# Substitutions in a nanobody against a YceI-like protein

A surface that mixes greasy side chains with charges of both signs poses an awkward problem. A binder has to cover the nonpolar parts while leaving nearby charged groups either a partner or access to water. Our site, formed by strands and loops of a lipid/polyisoprenoid-binding YceI-like domain-containing protein from an Acidobacteriota bacterium, is such a surface.

The target sequence: MKRETAFIAAVAIAAALPACEYFDKGPTTPAASPRPGTAALSIAVAPDPLKILWVCPVADTYCYGSLDSTVTVTETAGVGGRVDNVDFTVRDALLGIELTTLHLSSEDIKAKAGTNRIEAMGKLAVRPIVEGYPVKKDIPRPSLNIDISVQVTDDKGNVVKQTKRVPVA

The starting nanobody: QVQLVETGGGLVQPGGSLRLSCTASGFRFRIHVMTWYRQAPGKQRELVAVISSSGSETNYTDSVRGRFTISRDNTKNMVYLQMNSLKPEDTAVYYCNVLYGDSWGQGTQVTVSS

Folding the sequences together gives this model.
Amino acid sequence: MKRETAFIAAVAIAAALPACEYFDKGPTTPAASPRPGTAALSIAVAPDPLKILWVCPVADTYCYGSLDSTVTVTETAGVGGRVDNVDFTVRDALLGIELTTLHLSSEDIKAKAGTNRIEAMGKLAVRPIVEGYPVKKDIPRPSLNIDISVQVTDDKGNVVKQTKRVPVA
Amino acid sequence: QVQLVETGGGLVQPGGSLRLSCTASGFRFRIHVMTWYRQAPGKQRELVAVISSSGSETNYTDSVRGRFTISRDNTKNMVYLQMNSLKPEDTAVYYCNVLYGDSWGQGTQVTVSS
């Protein structure tokens, strides 16, 4: 399955905001104020911009870049949930092409962070190490971006996604 | 050491098709973004197509978009370029490489001529 127009791999946020389950919504008379019923996520990365560590083995014609960062997800609407996955996509900033993706499943997150839950108004931090993208030793290092995508199924059953693009210095 | 062997070129009439193959060795193929370049006589080598390491994303230069398809087989360490609706301006030596690589194979000649 090839995406021939894949200059951009941005993950669209598909939010569902049920204010009430099966009734509500007077069709002609506005009466109800919306209530927050869906988790809201923000993503912080340290360091920002990210610093890449290049390893250049003597017996190899390539250097390999790695990123060691702390990614903190904060819930800001008062609805907790289970973190379904966190994806880290390293992109060539010029060509827009994915160079590599680290996918952390809910189980990976629990193993790394001690929990796969983000509590209402709480935080969850993971420290991914993304490595292995080769660049020839004798050429300039490419300009890179990291797309960080987080999906949460909140305690009201909504699937919430948030994506942050972070440049690499 | 990196080795790249391009095959599948030939002489074809305008509107014809060719499939180029690239056999790669000497490096961890499956983690590299792979590319096809071409070089026409008297011109600089130009990027034609790029494919992500998993094969999930591709990109093309505008002159070939919709006519050429890059693909890869990570179990065989191979990259392919399917070229359809060939035009005389597609005449060139075609090379595969890793993205940002500068170790080149011999390339394979594609000639589109009536």
């Amino acid at each position: 399955m090839k995406r021939e127009t894949a200059f951009i791999a941005a993950v669209a946020i598909a939010a569902a905001l049920p204010a009430c389950e099966y009734f509500d919504k007077g069709p002609t008379t506005p009466a109800a104020s919306p209530r927050p019923g869906t988790a809201a996520l923000s993503i912080a990365v340290a360091p920002d911009p990210l610093k890449i560590l290049w390893v250049c083995p003597v017996a190899d014609t390539y250097c390999y870049g790695s990123l060691d960062s702390t990614v903190t997800v904060t819930e800001t609407a008062g609805v907790g949930g289970r973190v379904d996955n966190v994806d880290f996509t390293v992109r060539d900033a010029l060509l827009g092409i994915e160079l590599t993706t680290l996918h952390l499943s809910s189980e990976d997150i629990k193993a790394k962070a001690g929990t796969n839950r983000i509590e209402a108004m709480g935080k969850l931090a993971v420290r991914p190490i993304v490595e292995g993208y080769p660049v020839k030793k004798d050429i300039p290092r490419p300009s890179l971006n990291i797309d960080i995508s987080v999906q949460v199924t909140d305690d009201k059953g909504n699937v919430v996604k948030q994506t942050k693009r972070v440049p690499v210095a | 050491q990196v080795q790249l062997v391009e095959t599948g070129g030939g002489l074809v009439q305008p509107g014809g098709s060719l499939r180029l193959s690239c056999t790669a060795s000497g490096f961890r193929f499956r983690i590299h973004v792979m590319t096809w370049y071409r070089q026409a006589p008297g011109k600089q080598r130009e990027l034609v197509a790029v494919i992500s390491s998993s094969g999930s994303e591709t990109n093309y230069t505008d002159s070939v978009r919709g006519r050429f398809t890059i693909s890869r087989d990570n179990t065989k360490n191979m990259v392919y370029l399917q070229m359809n609706s060939l035009k005389p301006e597609d005449t060139a030596v075609y090379y595969c490489n890793v993205l940002y690589g500068d170790s080149w194979g011999q390339g394979t000649q594609v000639t589109v001529s009536s």

All structures and binding effects here are computed rather than measured, so they may be mistaken. Residues are numbered sequentially along each chain, not by an antibody scheme.

In the starting model, the nanobody's CDR2 lies along the target's L95, I97 and E98, CDR1 meets Y62, L99 and P134, and CDR3 reaches D92, K136, I139 and P142. Each step makes one substitution in the reference, the best design so far.

Step 1. Y100->R in CDR3 is predicted to bind worse. The tyrosine hydrogen-bonds to the target's D92 and rests against I139 and P142. Arginine makes a salt bridge with D92 and keeps I139 but loses P142, and as the nanobody resettles, its N59 lets go of the target's L95 backbone. The new charge pair apparently cannot make up for these losses.

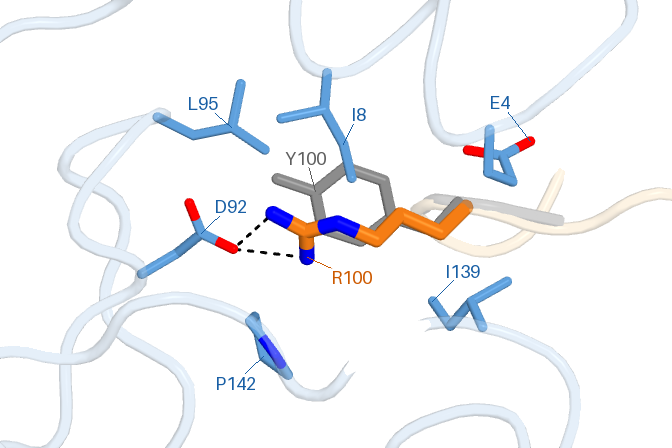
Y100->R near the target's D92, I139 and P142, with the old side chain in gray (overlaid on the new pose), the new one in orange and target residues in blue. The close-ups each come from a single predicted structure, whose polar contacts are dashed; the description keeps to bonds found in a majority of the models.

Step 2. Y100->A underperforms badly in silico. Alanine has neither the hydroxyl that meets the target's D92 nor the ring that covers its nonpolar neighbors. The model cannot place this variant reliably, which suggests that the tyrosine is an anchor.

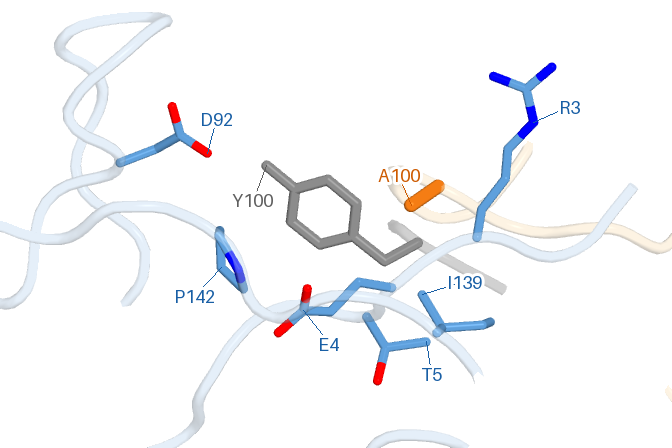
Y100->A, shown with the target's D92, I139 and P142.

Step 3. With N59->S in CDR2, predicted binding is reduced. Asparagine hydrogen-bonds to the backbone of the target's L95, whereas serine only grazes I97. Serine is polar too, but probably too short to span the gap.

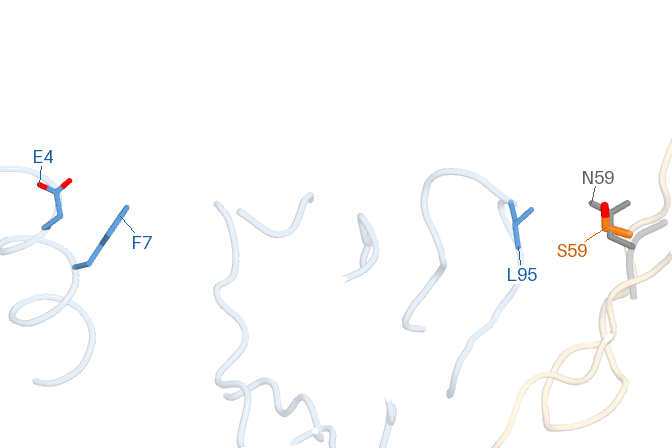
N59->S, shown with the target's E4, F7 and L95.

Step 4. S52->N in CDR2 outperforms the reference in silico. Serine touches the target's I97. Asparagine keeps that contact in an adjusted pose, and also lies against E98 and hydrogen-bonds to it. A longer, neutral donor seems well suited to this acidic neighbor. The variant becomes the reference.

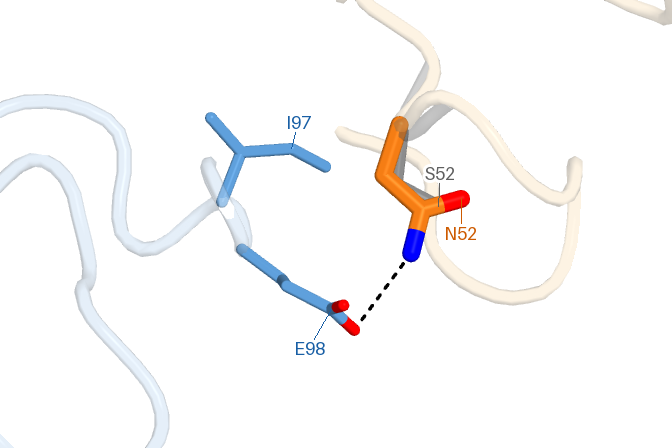
S52->N beside the target's I97 and E98, with the old binder overlaid on the new pose.

Step 5. I31->R in CDR1 leaves predicted binding essentially unchanged. Isoleucine has no consistent contact with the target, and arginine merely brushes Y133. Elsewhere, the nanobody's L99 gains contact with Y133 while N52 loses its packing against E98. The reference keeps I31.

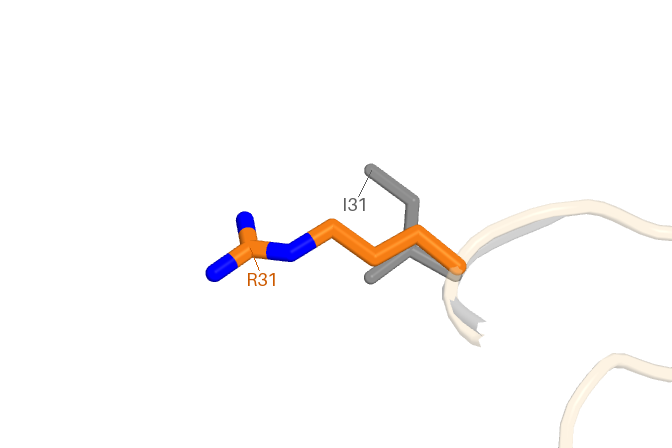
I31->R, with the old binder overlaid on the new pose and no target residue near enough to draw.

Step 6. V33->F in CDR1 is predicted to be severely damaging. Valine sits against the target's L99, and with phenylalanine no dependable complex emerges. Both are hydrophobic, so the likely problem is a ring too large for the space.

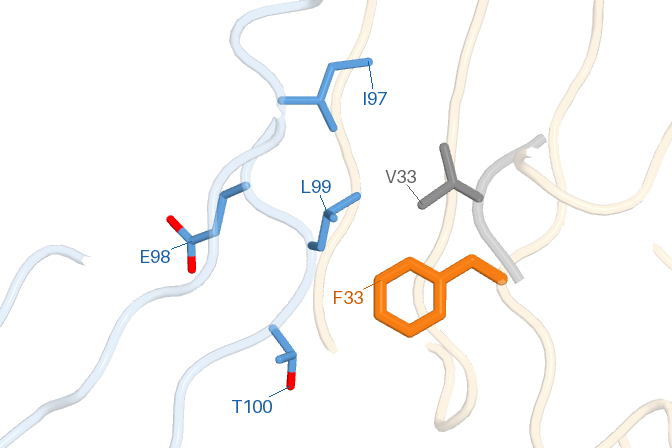
V33->F, shown with the target's I97, E98, L99 and T100.

Step 7. For I51->P in CDR2, predicted binding falls sharply. Isoleucine hardly touches the target's I97, so lost contact cannot explain why the placement becomes uncertain. Proline removes a backbone NH and restricts the chain, which may distort the segment leading into N52.

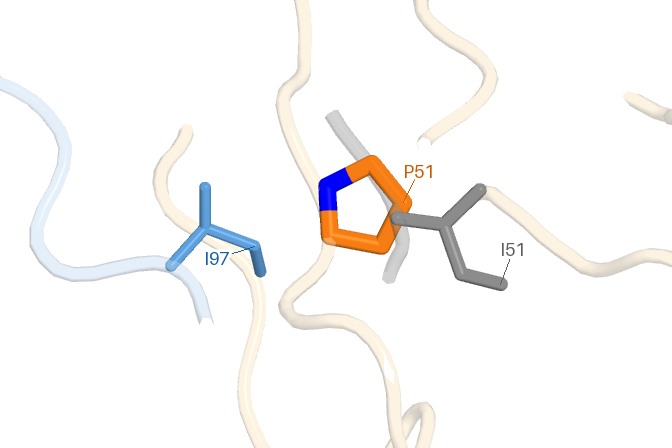
I51->P near the target's I97, with the variant overlaid on the earlier design's pose.

Step 8. I51->M is predicted to be tolerated, with no clear gain. Methionine skims the target's I97 just as isoleucine does, and the nanobody's E57 picks up contact with I97. This fits the idea that proline's trouble lies in the backbone. I51 stays.

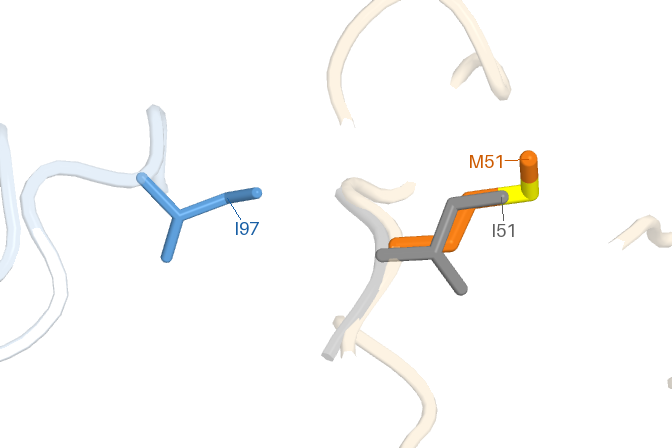
I51->M, shown with the target's I97.

Step 9. N52->D is predicted to bind much worse. Aspartate still touches the target's I97 in an altered pose, but it loses the hydrogen bond to E98 and puts a negative charge next to that carboxylate. Since the two side chains are nearly the same shape, charge and the missing donor are the probable causes.

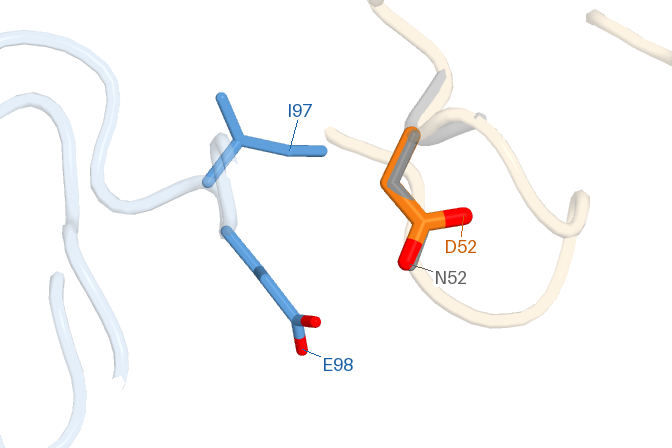
N52->D beside the target's I97 and E98, with the old binder overlaid on the new pose.

Step 10. D102->P in CDR3 improves predicted binding. Aspartate forms a salt bridge with the target's K136 but also sits near the like-charged D138. Proline gives up both and leans on I139, and the nanobody moves so that Y100 makes a backbone-to-backbone hydrogen bond with K136. Relief of repulsion and a stiffer loop may both contribute. This substitution is carried forward.

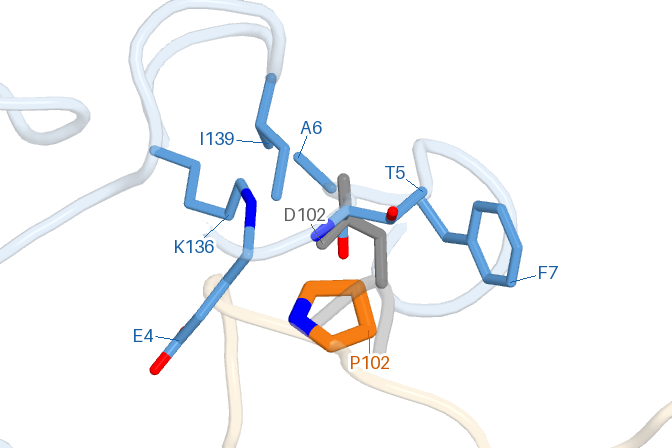
D102->P near the target's K136 and I139, with the old binder overlaid on the new pose.

Step 11. Y100->V underperforms the reference by a wide margin in silico. By now the tyrosine touches the target's Y133, V135, I139 and P142, and hydrogen-bonds to D92 and the K136 backbone. With valine, the model finds no trustworthy arrangement. Hydrophobicity without the ring's reach and hydroxyl appears insufficient.

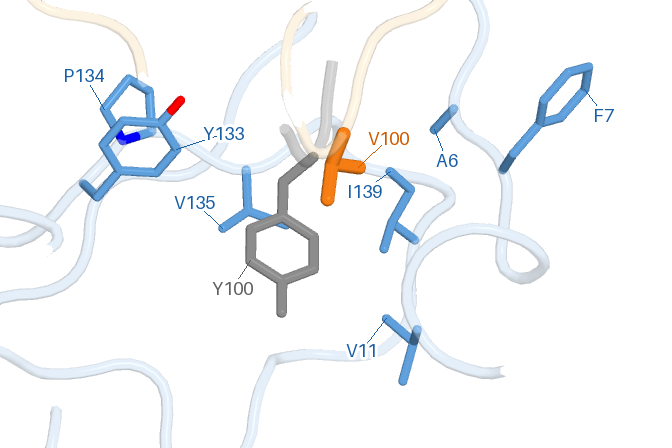
Y100->V among the target's Y133, P134, V135 and I139, with the variant overlaid on the earlier design's pose.

Step 12. P102->R greatly reduces predicted binding. Arginine still contacts the target's I139, but the nanobody is repositioned. Its Y100 loses packing against D92 and V135 along with the backbone bond to K136, although V33 gains contact with I97. That backbone bond is absent with aspartate as well, so proline may act by shaping the loop around Y100.

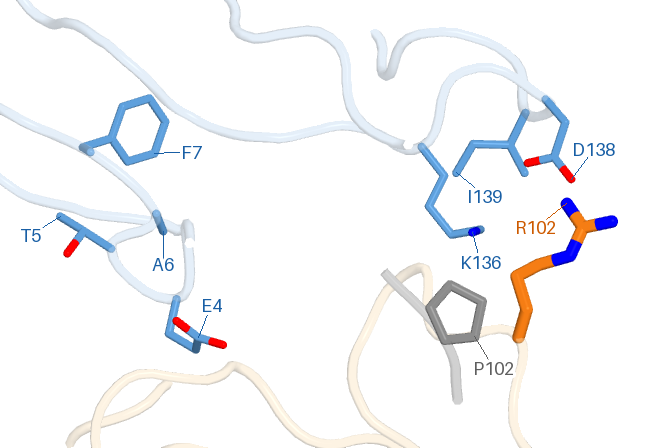
P102->R, shown with the target's K136, D138 and I139.

Step 13. H32->W in CDR1 is predicted to be advantageous. In the reference, histidine lies against only the target's Y133, while tryptophan spans Y62, Y133 and P134. The broad indole plausibly suits this cluster of rings, even though the accompanying movement costs the nanobody's Y100 its contact with I139. W32 joins the reference.

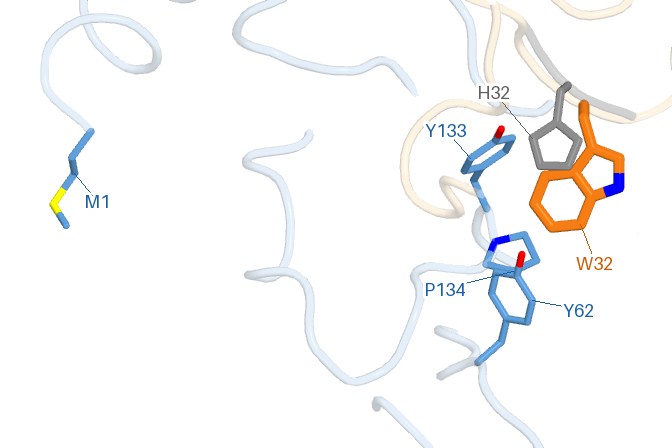
H32->W, shown with the target's Y62, Y133 and P134.

Step 14. V50->M in CDR2 is predicted to bind worse. Valine rests on the target's I97, but methionine goes to L95 instead. In the changed pose, the nanobody's framework L47 loses L95 and N52 loses its hydrogen bond to E98. The longer chain seems to displace useful neighbors.

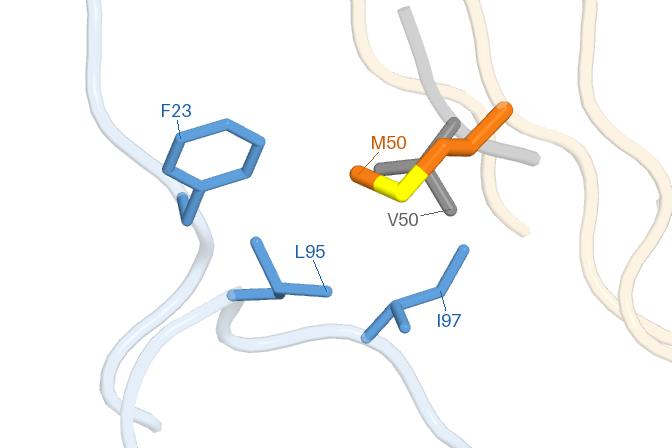
V50->M, shown with the target's F23, L95 and I97.

Step 15. With E57->H in CDR2, predicted binding drops steeply. Glutamate forms a salt bridge with the target's R91, touches I97 and hydrogen-bonds to the E98 backbone. Histidine simply lies against E98, and the N52 hydrogen bond disappears as the binder moves. Glutamate's partners apparently outweigh its closeness to the negative charge of E98.

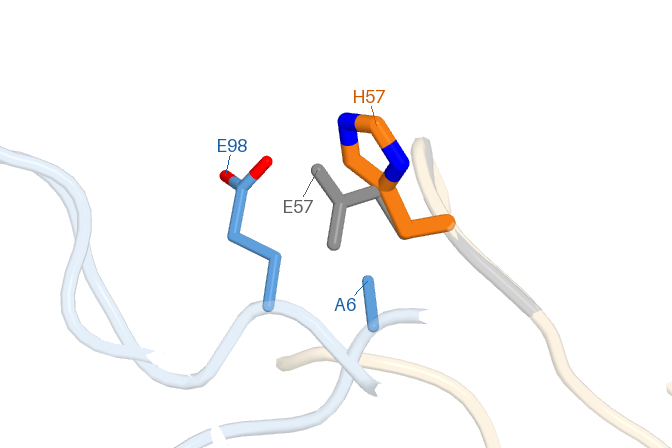
E57->H near the target's A6 and E98, with the old binder overlaid on the new pose.

Step 16. G101->S in CDR3 makes no real difference to predicted binding. Glycine is only in glancing contact with the target's Y62, K136 and I139. Serine, in a changed pose, touches Y62 and hydrogen-bonds to it, and the contacts do not explain why this brings no benefit. G101 is retained.

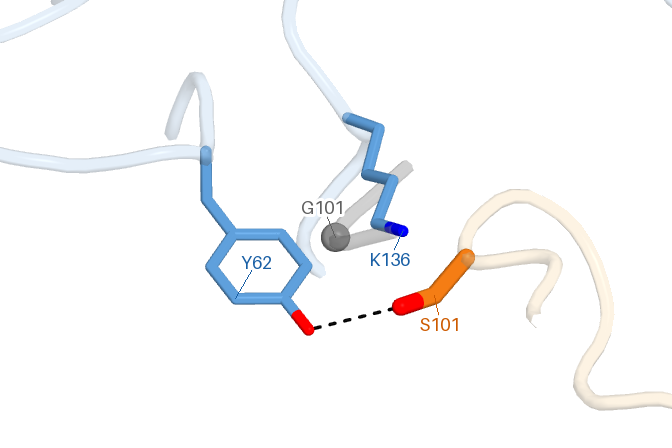
G101->S, shown with the target's Y62 and K136.

The best design overall carries S52->N + D102->P + H32->W. It is predicted to bind far better than the starting nanobody, and its interface is modelled with confidence.

Its sequence: QVQLVETGGGLVQPGGSLRLSCTASGFRFRIWVMTWYRQAPGKQRELVAVINSSGSETNYTDSVRGRFTISRDNTKNMVYLQMNSLKPEDTAVYYCNVLYGPSWGQGTQVTVSS

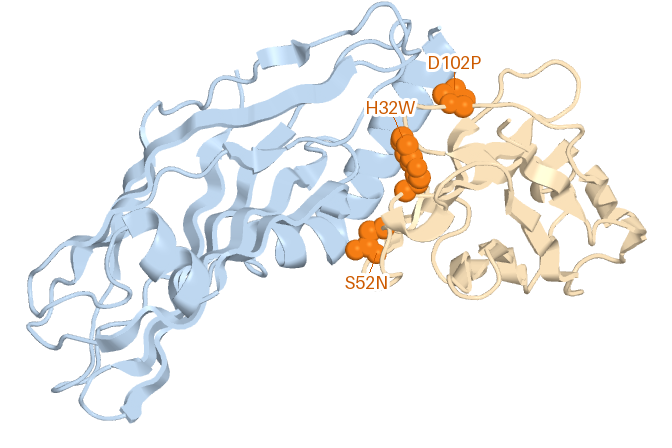
The final complex, with the target in pale blue, the binder in pale orange and the side chains from S52->N + D102->P + H32->W as orange spheres.

What does this target want from a binder? On the loop side, the predictions favor large aromatics: tryptophan at binder position 32 across the target's Y62, Y133 and P134, and tyrosine at 100, pairing with D92 while covering Y133, V135 and P142. They also favor proline at 102, next to the target's I139 and K136.

Along the strand, they favor compact valines at binder positions 33 and 50, against the target's L99 and I97, together with well-matched polar groups. These are a neutral amide at 52 for the target's E98, glutamate at 57 for R91, and asparagine at 59 to reach the L95 backbone. Binder positions 31, 51 and 101 show some latitude.

The models argue against extra bulk at 33 or 50, proline at 51, an acid at 52, arginine at 102, and trading away Y100, E57 or N59. A salt bridge is no guarantee at this site: the one from position 57 appears valuable, but at 100 and 102 the predictions prefer uncharged rings.